The target is a PAS domain-containing protein from Oceanospirillaceae.

Target sequence: MTQFEDFEALIGNANVGIHCVDKNGYIIYANAQELETLGYQRDEYIGHHVSEFEVEEGSLQQLMFLLNSMSTLENYPYKVKGKNGIKHIVFHSSIYQKEGEFVHTRCFGNEVDPAIFEVYQRLLAQ

Starting nanobody, numbered sequentially along the chain: QVQLVESGGGSVQAGGSLRLSCAASGNTRSIYNMGWFRQGPGKEREGVASIDISNGRAYYTDSVKGRFTISQDNAKNTIYLQMNSLKPEDTAMYFCAGEVYDEGLGKNFFQYQYWGRGTQVTVSS

Structure prediction before any mutation:
Amino acid sequence: MTQFEDFEALIGNANVGIHCVDKNGYIIYANAQELETLGYQRDEYIGHHVSEFEVEEGSLQQLMFLLNSMSTLENYPYKVKGKNGIKHIVFHSSIYQKEGEFVHTRCFGNEVDPAIFEVYQRLLAQ
Amino acid sequence: QVQLVESGGGSVQAGGSLRLSCAASGNTRSIYNMGWFRQGPGKEREGVASIDISNGRAYYTDSVKGRFTISQDNAKNTIYLQMNSLKPEDTAMYFCAGEVYDEGLGKNFFQYQYWGRGTQVTVSS
């Protein structure tokens, strides 16, 4: 079984931003693409509470309510405070559970053009 | 230490409206979020709407946004769900839920500890 990278290398080198948030709202993992997209050094992002990166008041609570209510989200538009300005991200998220208990999120996201972001917002509002 | 009692369920034709109520009693000062969940026949329970008791900010799932409105009356320790433009797929048992702040357990995102027994909503075509 030597044809694949190990999973950490595979995820770490992905061209999609990947991060995980624990049940208390702290970021416990981010791959290189996540950090590059948002413009943060590891210590500016990992270990910090997700509310530090909220752009629109209430948007984080809405996201977490939906994720906990539906167990997965697909094509979800969300603005994130990057180091050098607002980032328009489209997320795909799910929850990892152990023995029925929430452990952390699995969040996959890419930055999109603001015009495309608006299209996702309109589709979500339908 | 918290009891939640729903009321207002019933049968209605598609396109109609219903208003659900959930009265909280007991140690209600520790409640900081309340919400509505529903479970349809053969389906998993899903969230409908939630309200932050401290500031009145409301959150909705996409399937009900624009049709349902959650609100509160703090003097009565009661939340409401105004359901308009009802569809047959809204047929479900609707449960009220409460999230309690507990410094000893740490804060969790929307993990509800108290639940009512539910009130049935049936929407016929």

All structures and binding outcomes here are computed predictions, not measurements.

The first trial makes the substitution N108P in the binder's CDR3 loop, where the asparagine only grazes target K23 and N24. Compared with the starting design, N108P is predicted to enhance affinity. The proline makes no lasting contact, but binder L105 and F109 now meet target N24 and binder Q111 reaches target F102, while F109 leaves target H49. Proline restricts the backbone, so it may hold the loop in a shape that suits its neighbours. This variant becomes the reference, the best design so far, on which new substitutions are made.

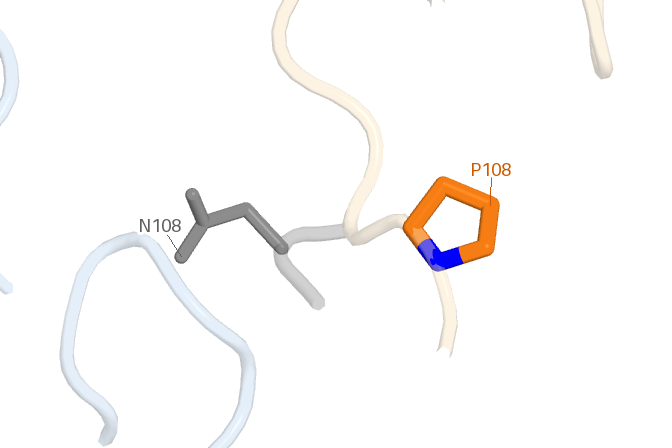
N108P, with the old binder overlaid on the new pose: the old side chain is gray and the new one orange, and target residues, blue in close-ups, are too distant to appear. Each close-up shows one of several predicted models, with close polar atoms joined by dashes; the text counts only contacts that most of the models share.

Next comes F109E, replacing a CDR3 ring that lies against target V21, K23, N24, G25 and M64. The variant is modelled as a worse binder than the reference. The glutamate only skims K23, N24 and M64, and contacts elsewhere are reshuffled. A likely cost is placing a charge, which prefers water, beside the nonpolar V21 and M64.

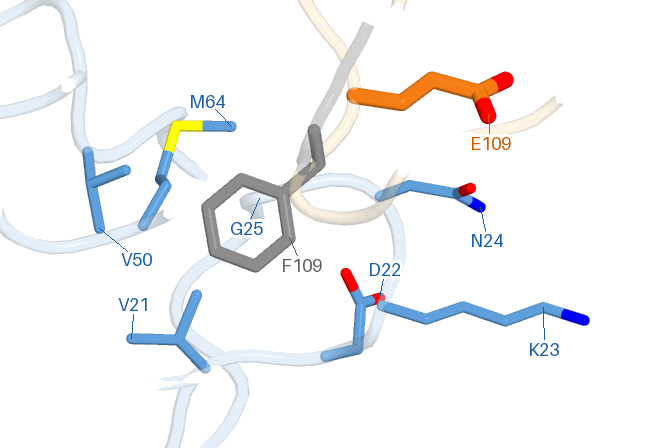
F109E beside target V21, K23, N24, G25 and M64.

D52L changes a CDR2 aspartate that brushes target Q61. The variant's affinity is estimated to be lower than that of the reference. Leucine makes only glancing contact with target E57 and G58. Binder F37 gains target F65, but binder Y59, L105 and F110 each give up a contact. The leucine probably finds no nonpolar surface to bury itself against.

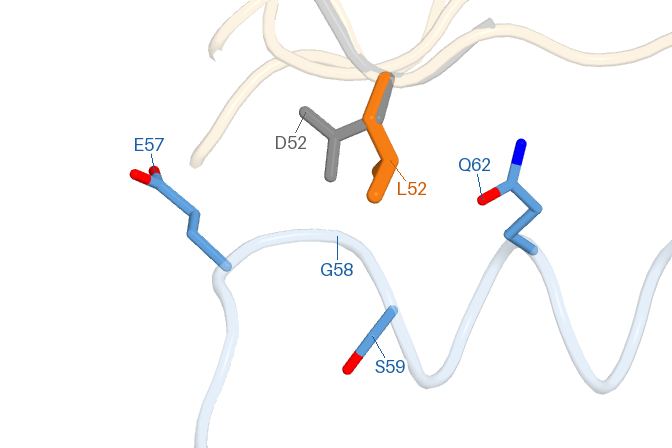
D52L near target E57, G58, S59 and Q62, with the old binder overlaid on the new pose.

Also in CDR2, R57F replaces an arginine that hydrogen-bonds to the backbone of target E57 and rests on G58. With this substitution, predicted affinity falls. The phenylalanine leans on E57, but its ring cannot donate a hydrogen bond, which may account for the loss.

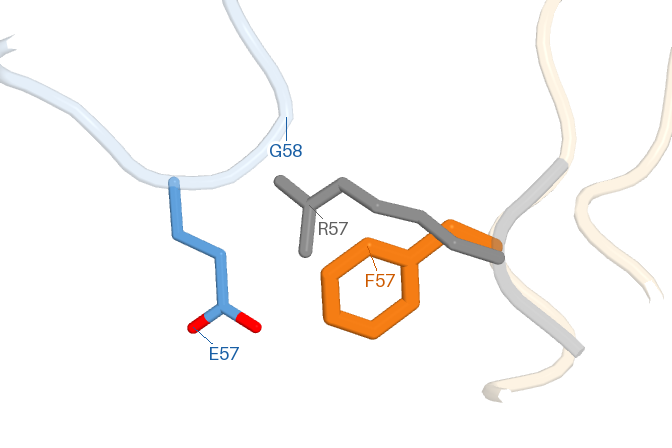
R57F beside target E57 and G58.

R57S puts a small polar residue in place of the same arginine, next to target E57 and G58. Owing to R57S, the complex is expected to weaken. Serine keeps no stable contact with the target. Together, the two substitutions suggest that this position needs both reach and a polar tip.

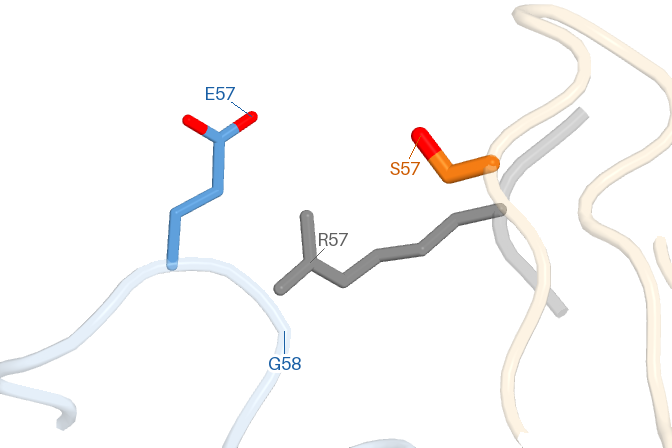
R57S beside target E57 and G58.

In CDR1, N33D alters an asparagine at the very edge of contact with target Q61. Compared with the reference, it is predicted to reduce affinity. The aspartate lies against Q61 and hydrogen-bonds to it, and binder F110 trades target Q61 for V21. Meanwhile binder Y59 leaves target G58, and binder L105 leaves target N24. The new bond may not repay the cost of drawing a charge partly out of water.

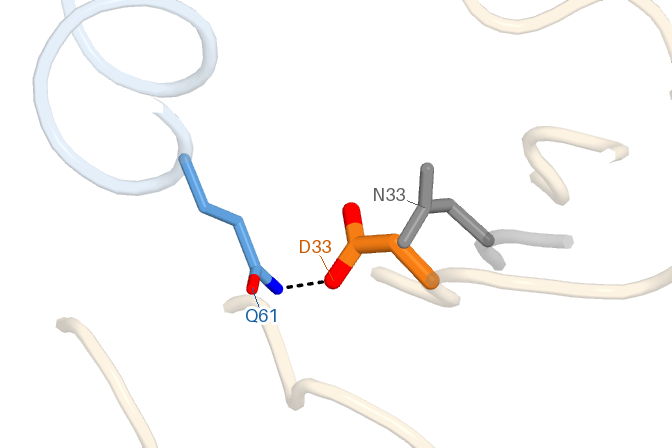
N33D next to target Q61.

N33R tries the opposite charge at this marginal contact with target Q61. The variant is computed to be a poorer binder than the reference. Arginine also hydrogen-bonds to Q61, while binder Q111 loses target F102. Neither charge seems welcome here, and an added hydrogen bond does not guarantee a gain.

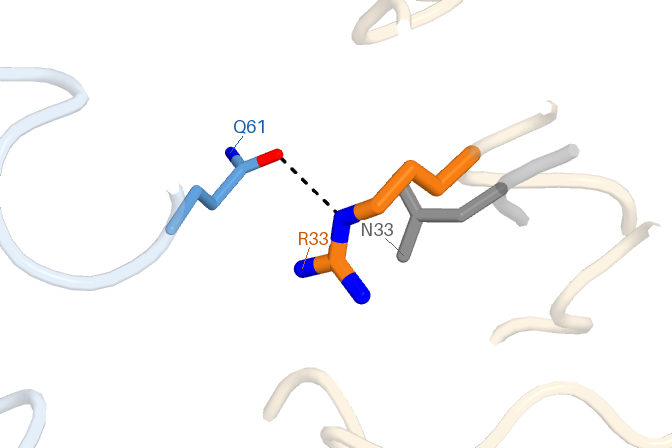
N33R next to target Q61.

Y59L replaces a CDR2 tyrosine that covers target G58, Q61 and Q62 and hydrogen-bonds to Q61. Estimated affinity is below that of the reference. Leucine touches Q61, Q62 and F65, but the hydrogen bond goes, as does the one from binder R57 to target E57. New contacts elsewhere apparently do not compensate. Tyrosine probably suits these glutamines because it offers both a flat face and a polar group.

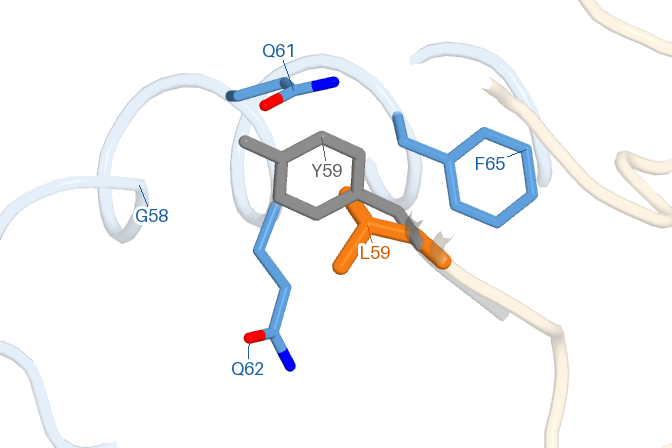
Y59L among target G58, Q61, Q62 and F65.

Back in CDR3, F110T changes a residue that sits against target Q61 and M64 and hydrogen-bonds through its backbone to N68. When threonine goes in, predicted affinity falls sharply. The variant cannot be placed reliably on the target, so there are no new contacts to interpret. The large ring may be an anchor that a small polar side chain cannot replace.

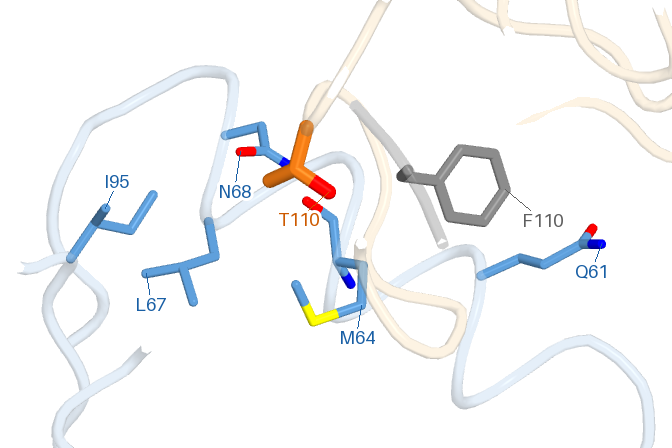
F110T overlaid on the earlier design's pose, near target Q61, M64, L67, N68 and I95.

F109T revisits the neighbouring ring, which touches target V21, K23, N24, G25 and M64. The modelled complex stays about as strong as before, and the reference is unchanged. Threonine retains only N24, and binder F110 and Q111 each lose a contact, but new ones appear, including a hydrogen bond from the backbone of binder P108 to target H49. The ring thus seems dispensable, which points to charge as the trouble with F109E.

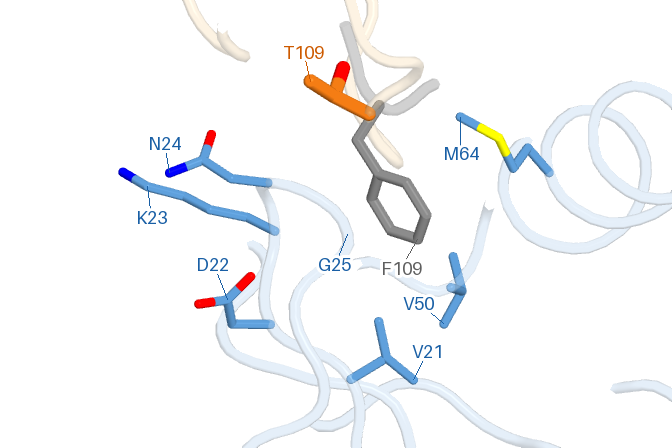
F109T beside target V21, K23, N24, G25 and M64.

E99Q neutralizes a CDR3 glutamate that has no consistent contact with the target. Compared with the reference, which still carries only N108P, it is predicted to enhance affinity. The glutamine meets target M64, and the whole binder shifts. Its framework residue F37 settles against target F65, N68 and S69, while binder R57 loses its backbone hydrogen bond with target E57 and binder Y59 eases off target G58 and Q61. Removing the charge plausibly makes it easier to approach the nonpolar M64. E99Q joins the reference.

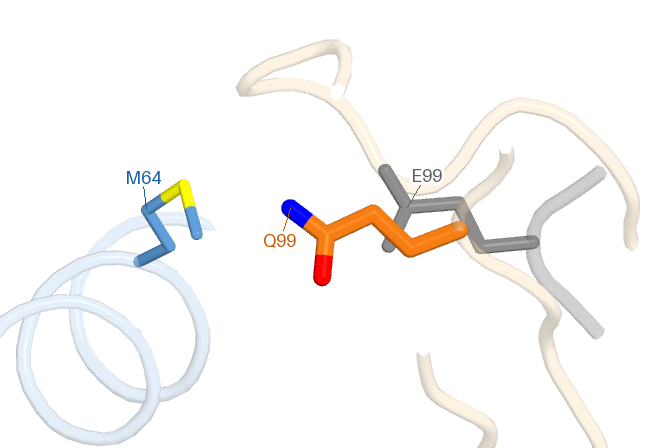
E99Q next to target M64.

F110Y adds a hydroxyl to binder F110, which in the shifted pose nestles among target V21, K23, G25, M64, L67, F102 and T105. Its backbone hydrogen-bonds to target N68 and to the backbone of K23. The variant is predicted to be a worse binder than the reference. Tyrosine keeps all these contacts and adds target V50, while binder R57 loses target G58. The contacts alone hardly explain the result, though burying a hydroxyl in a largely nonpolar pocket may be costly.

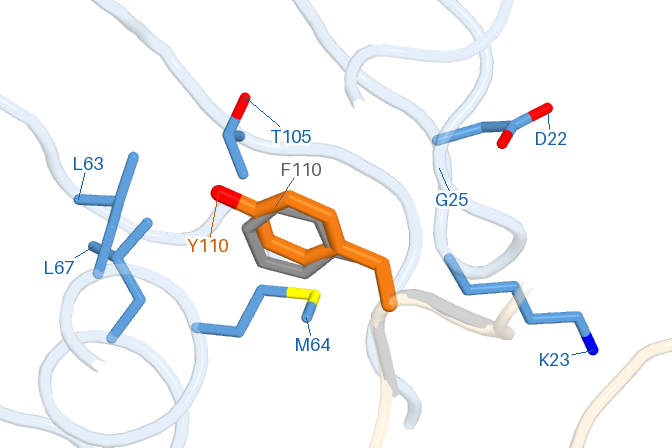
F110Y among target K23, G25, L63, M64, L67 and T105.

L105T replaces a CDR3 leucine that rests on target Y26. The variant's affinity is estimated to be higher than that of the reference. Threonine only brushes Y26, binder Q99 leaves target M64, and the backbone of binder R57 loses a hydrogen bond to target Q61. These losses do not explain the gain; perhaps threonine better suits the loop's shape or its exposure to water. L105T is carried forward.

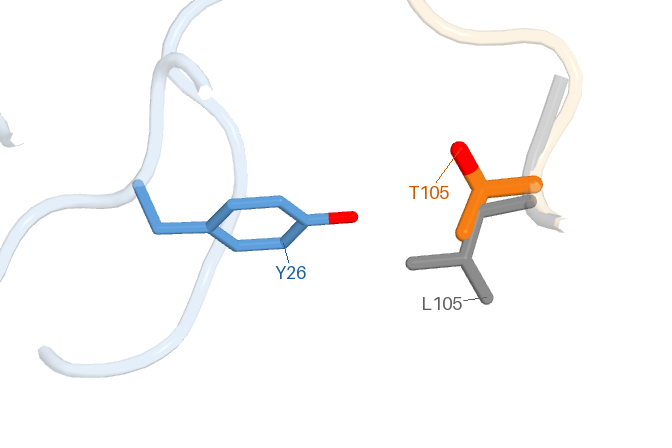
L105T next to target Y26.

Q111I alters a CDR3 residue whose backbone hydrogen-bonds to the backbone of target K23. With isoleucine in place, predicted affinity rises. The bond persists, and the side chain now presses against target K23 and F102. A branched nonpolar group likely fits well against the lysine's hydrocarbon stem and the aromatic ring, and it may favor the extended backbone that this pairing uses. Q111I enters the reference.

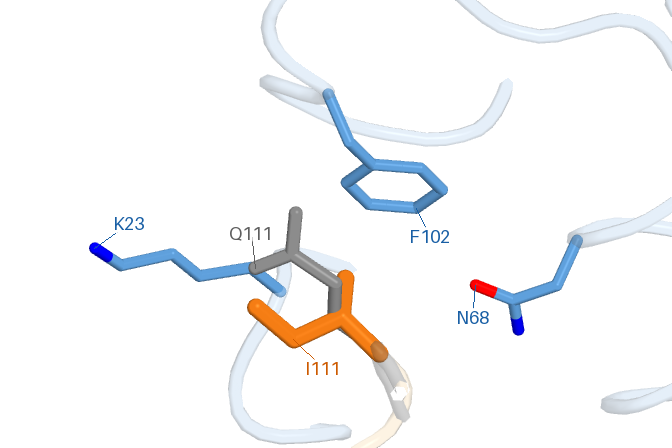
Q111I near target K23, N68 and F102.

N33S shortens the CDR1 asparagine, which by now rests on target Q61. Owing to N33S, the complex is expected to strengthen. Serine keeps that contact and binder Y32 also reaches Q61, although binder R57 loses target G58. Unlike the charged residues tried here on an earlier reference, a small neutral one may let the loop draw closer at little cost. N33S is kept.

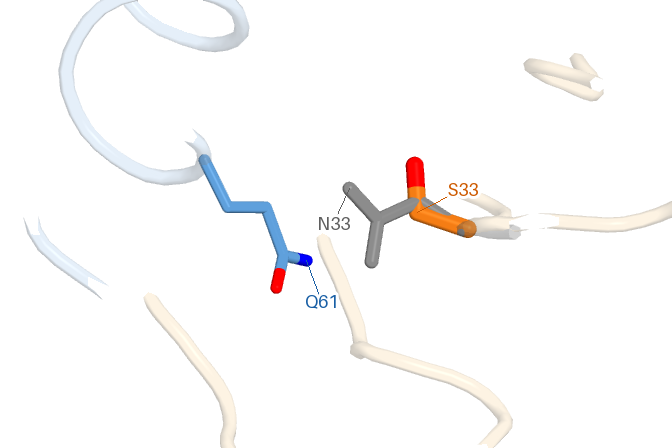
N33S next to target Q61.

F110I puts a smaller, branched nonpolar side chain into the pocket formed by target V21, K23, G25, M64, L67, F102 and T105. Compared with the reference, it is predicted to reduce affinity greatly. Isoleucine keeps the position's backbone hydrogen bonds but no longer reaches L67, F102 or T105. Binder I111 loses its bond to target K23 and binder Y32 leaves target Q61 and M64, though binder S33 gains a hydrogen bond to Q61. Being nonpolar seems insufficient without the size and shape of the ring.

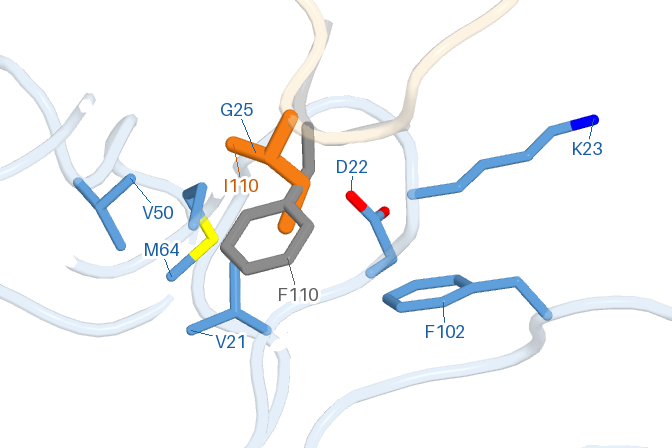
F110I among target V21, K23, G25, V50, M64 and F102.

The best design overall carries N33S, E99Q, L105T, N108P and Q111I. It is predicted to bind far better than the starting design, and its interface is modelled with confidence.

Final nanobody: QVQLVESGGGSVQAGGSLRLSCAASGNTRSIYSMGWFRQGPGKEREGVASIDISNGRAYYTDSVKGRFTISQDNAKNTIYLQMNSLKPEDTAMYFCAGQVYDEGTGKPFFIYQYWGRGTQVTVSS

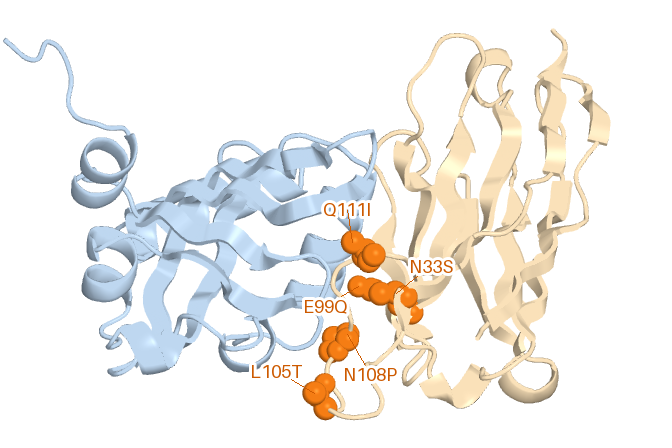
The whole final complex, with the target pale blue, the binder pale orange and the side chains that differ from the start shown as orange spheres.

For this target, the predictions favor a binder anchored by phenylalanine at 110, filling the pocket around target V21, M64, L67 and F102. Beside it they favor isoleucine at 111, against target K23 and F102, with both binder residues pairing with the backbone of K23. Proline at 108, threonine at 105, neutral glutamine at 99 and a small serine at 33 seem to help largely through loop shape and positioning, while 109 accepts either phenylalanine or threonine.

In CDR2, the predictions favor long side chains with polar tips. In the final model, binder R57 forms a salt bridge with target E57, and binder Y59 covers target G58, Q61 and Q62. Binder F37, S50, T61 and Y112 surround target F65, although no trial tests them. The changes to avoid are a smaller or hydroxyl-bearing residue at 110, either charge at 33, a negative charge at 109, leucine at 52 or 59, and a short or nonpolar residue at 57.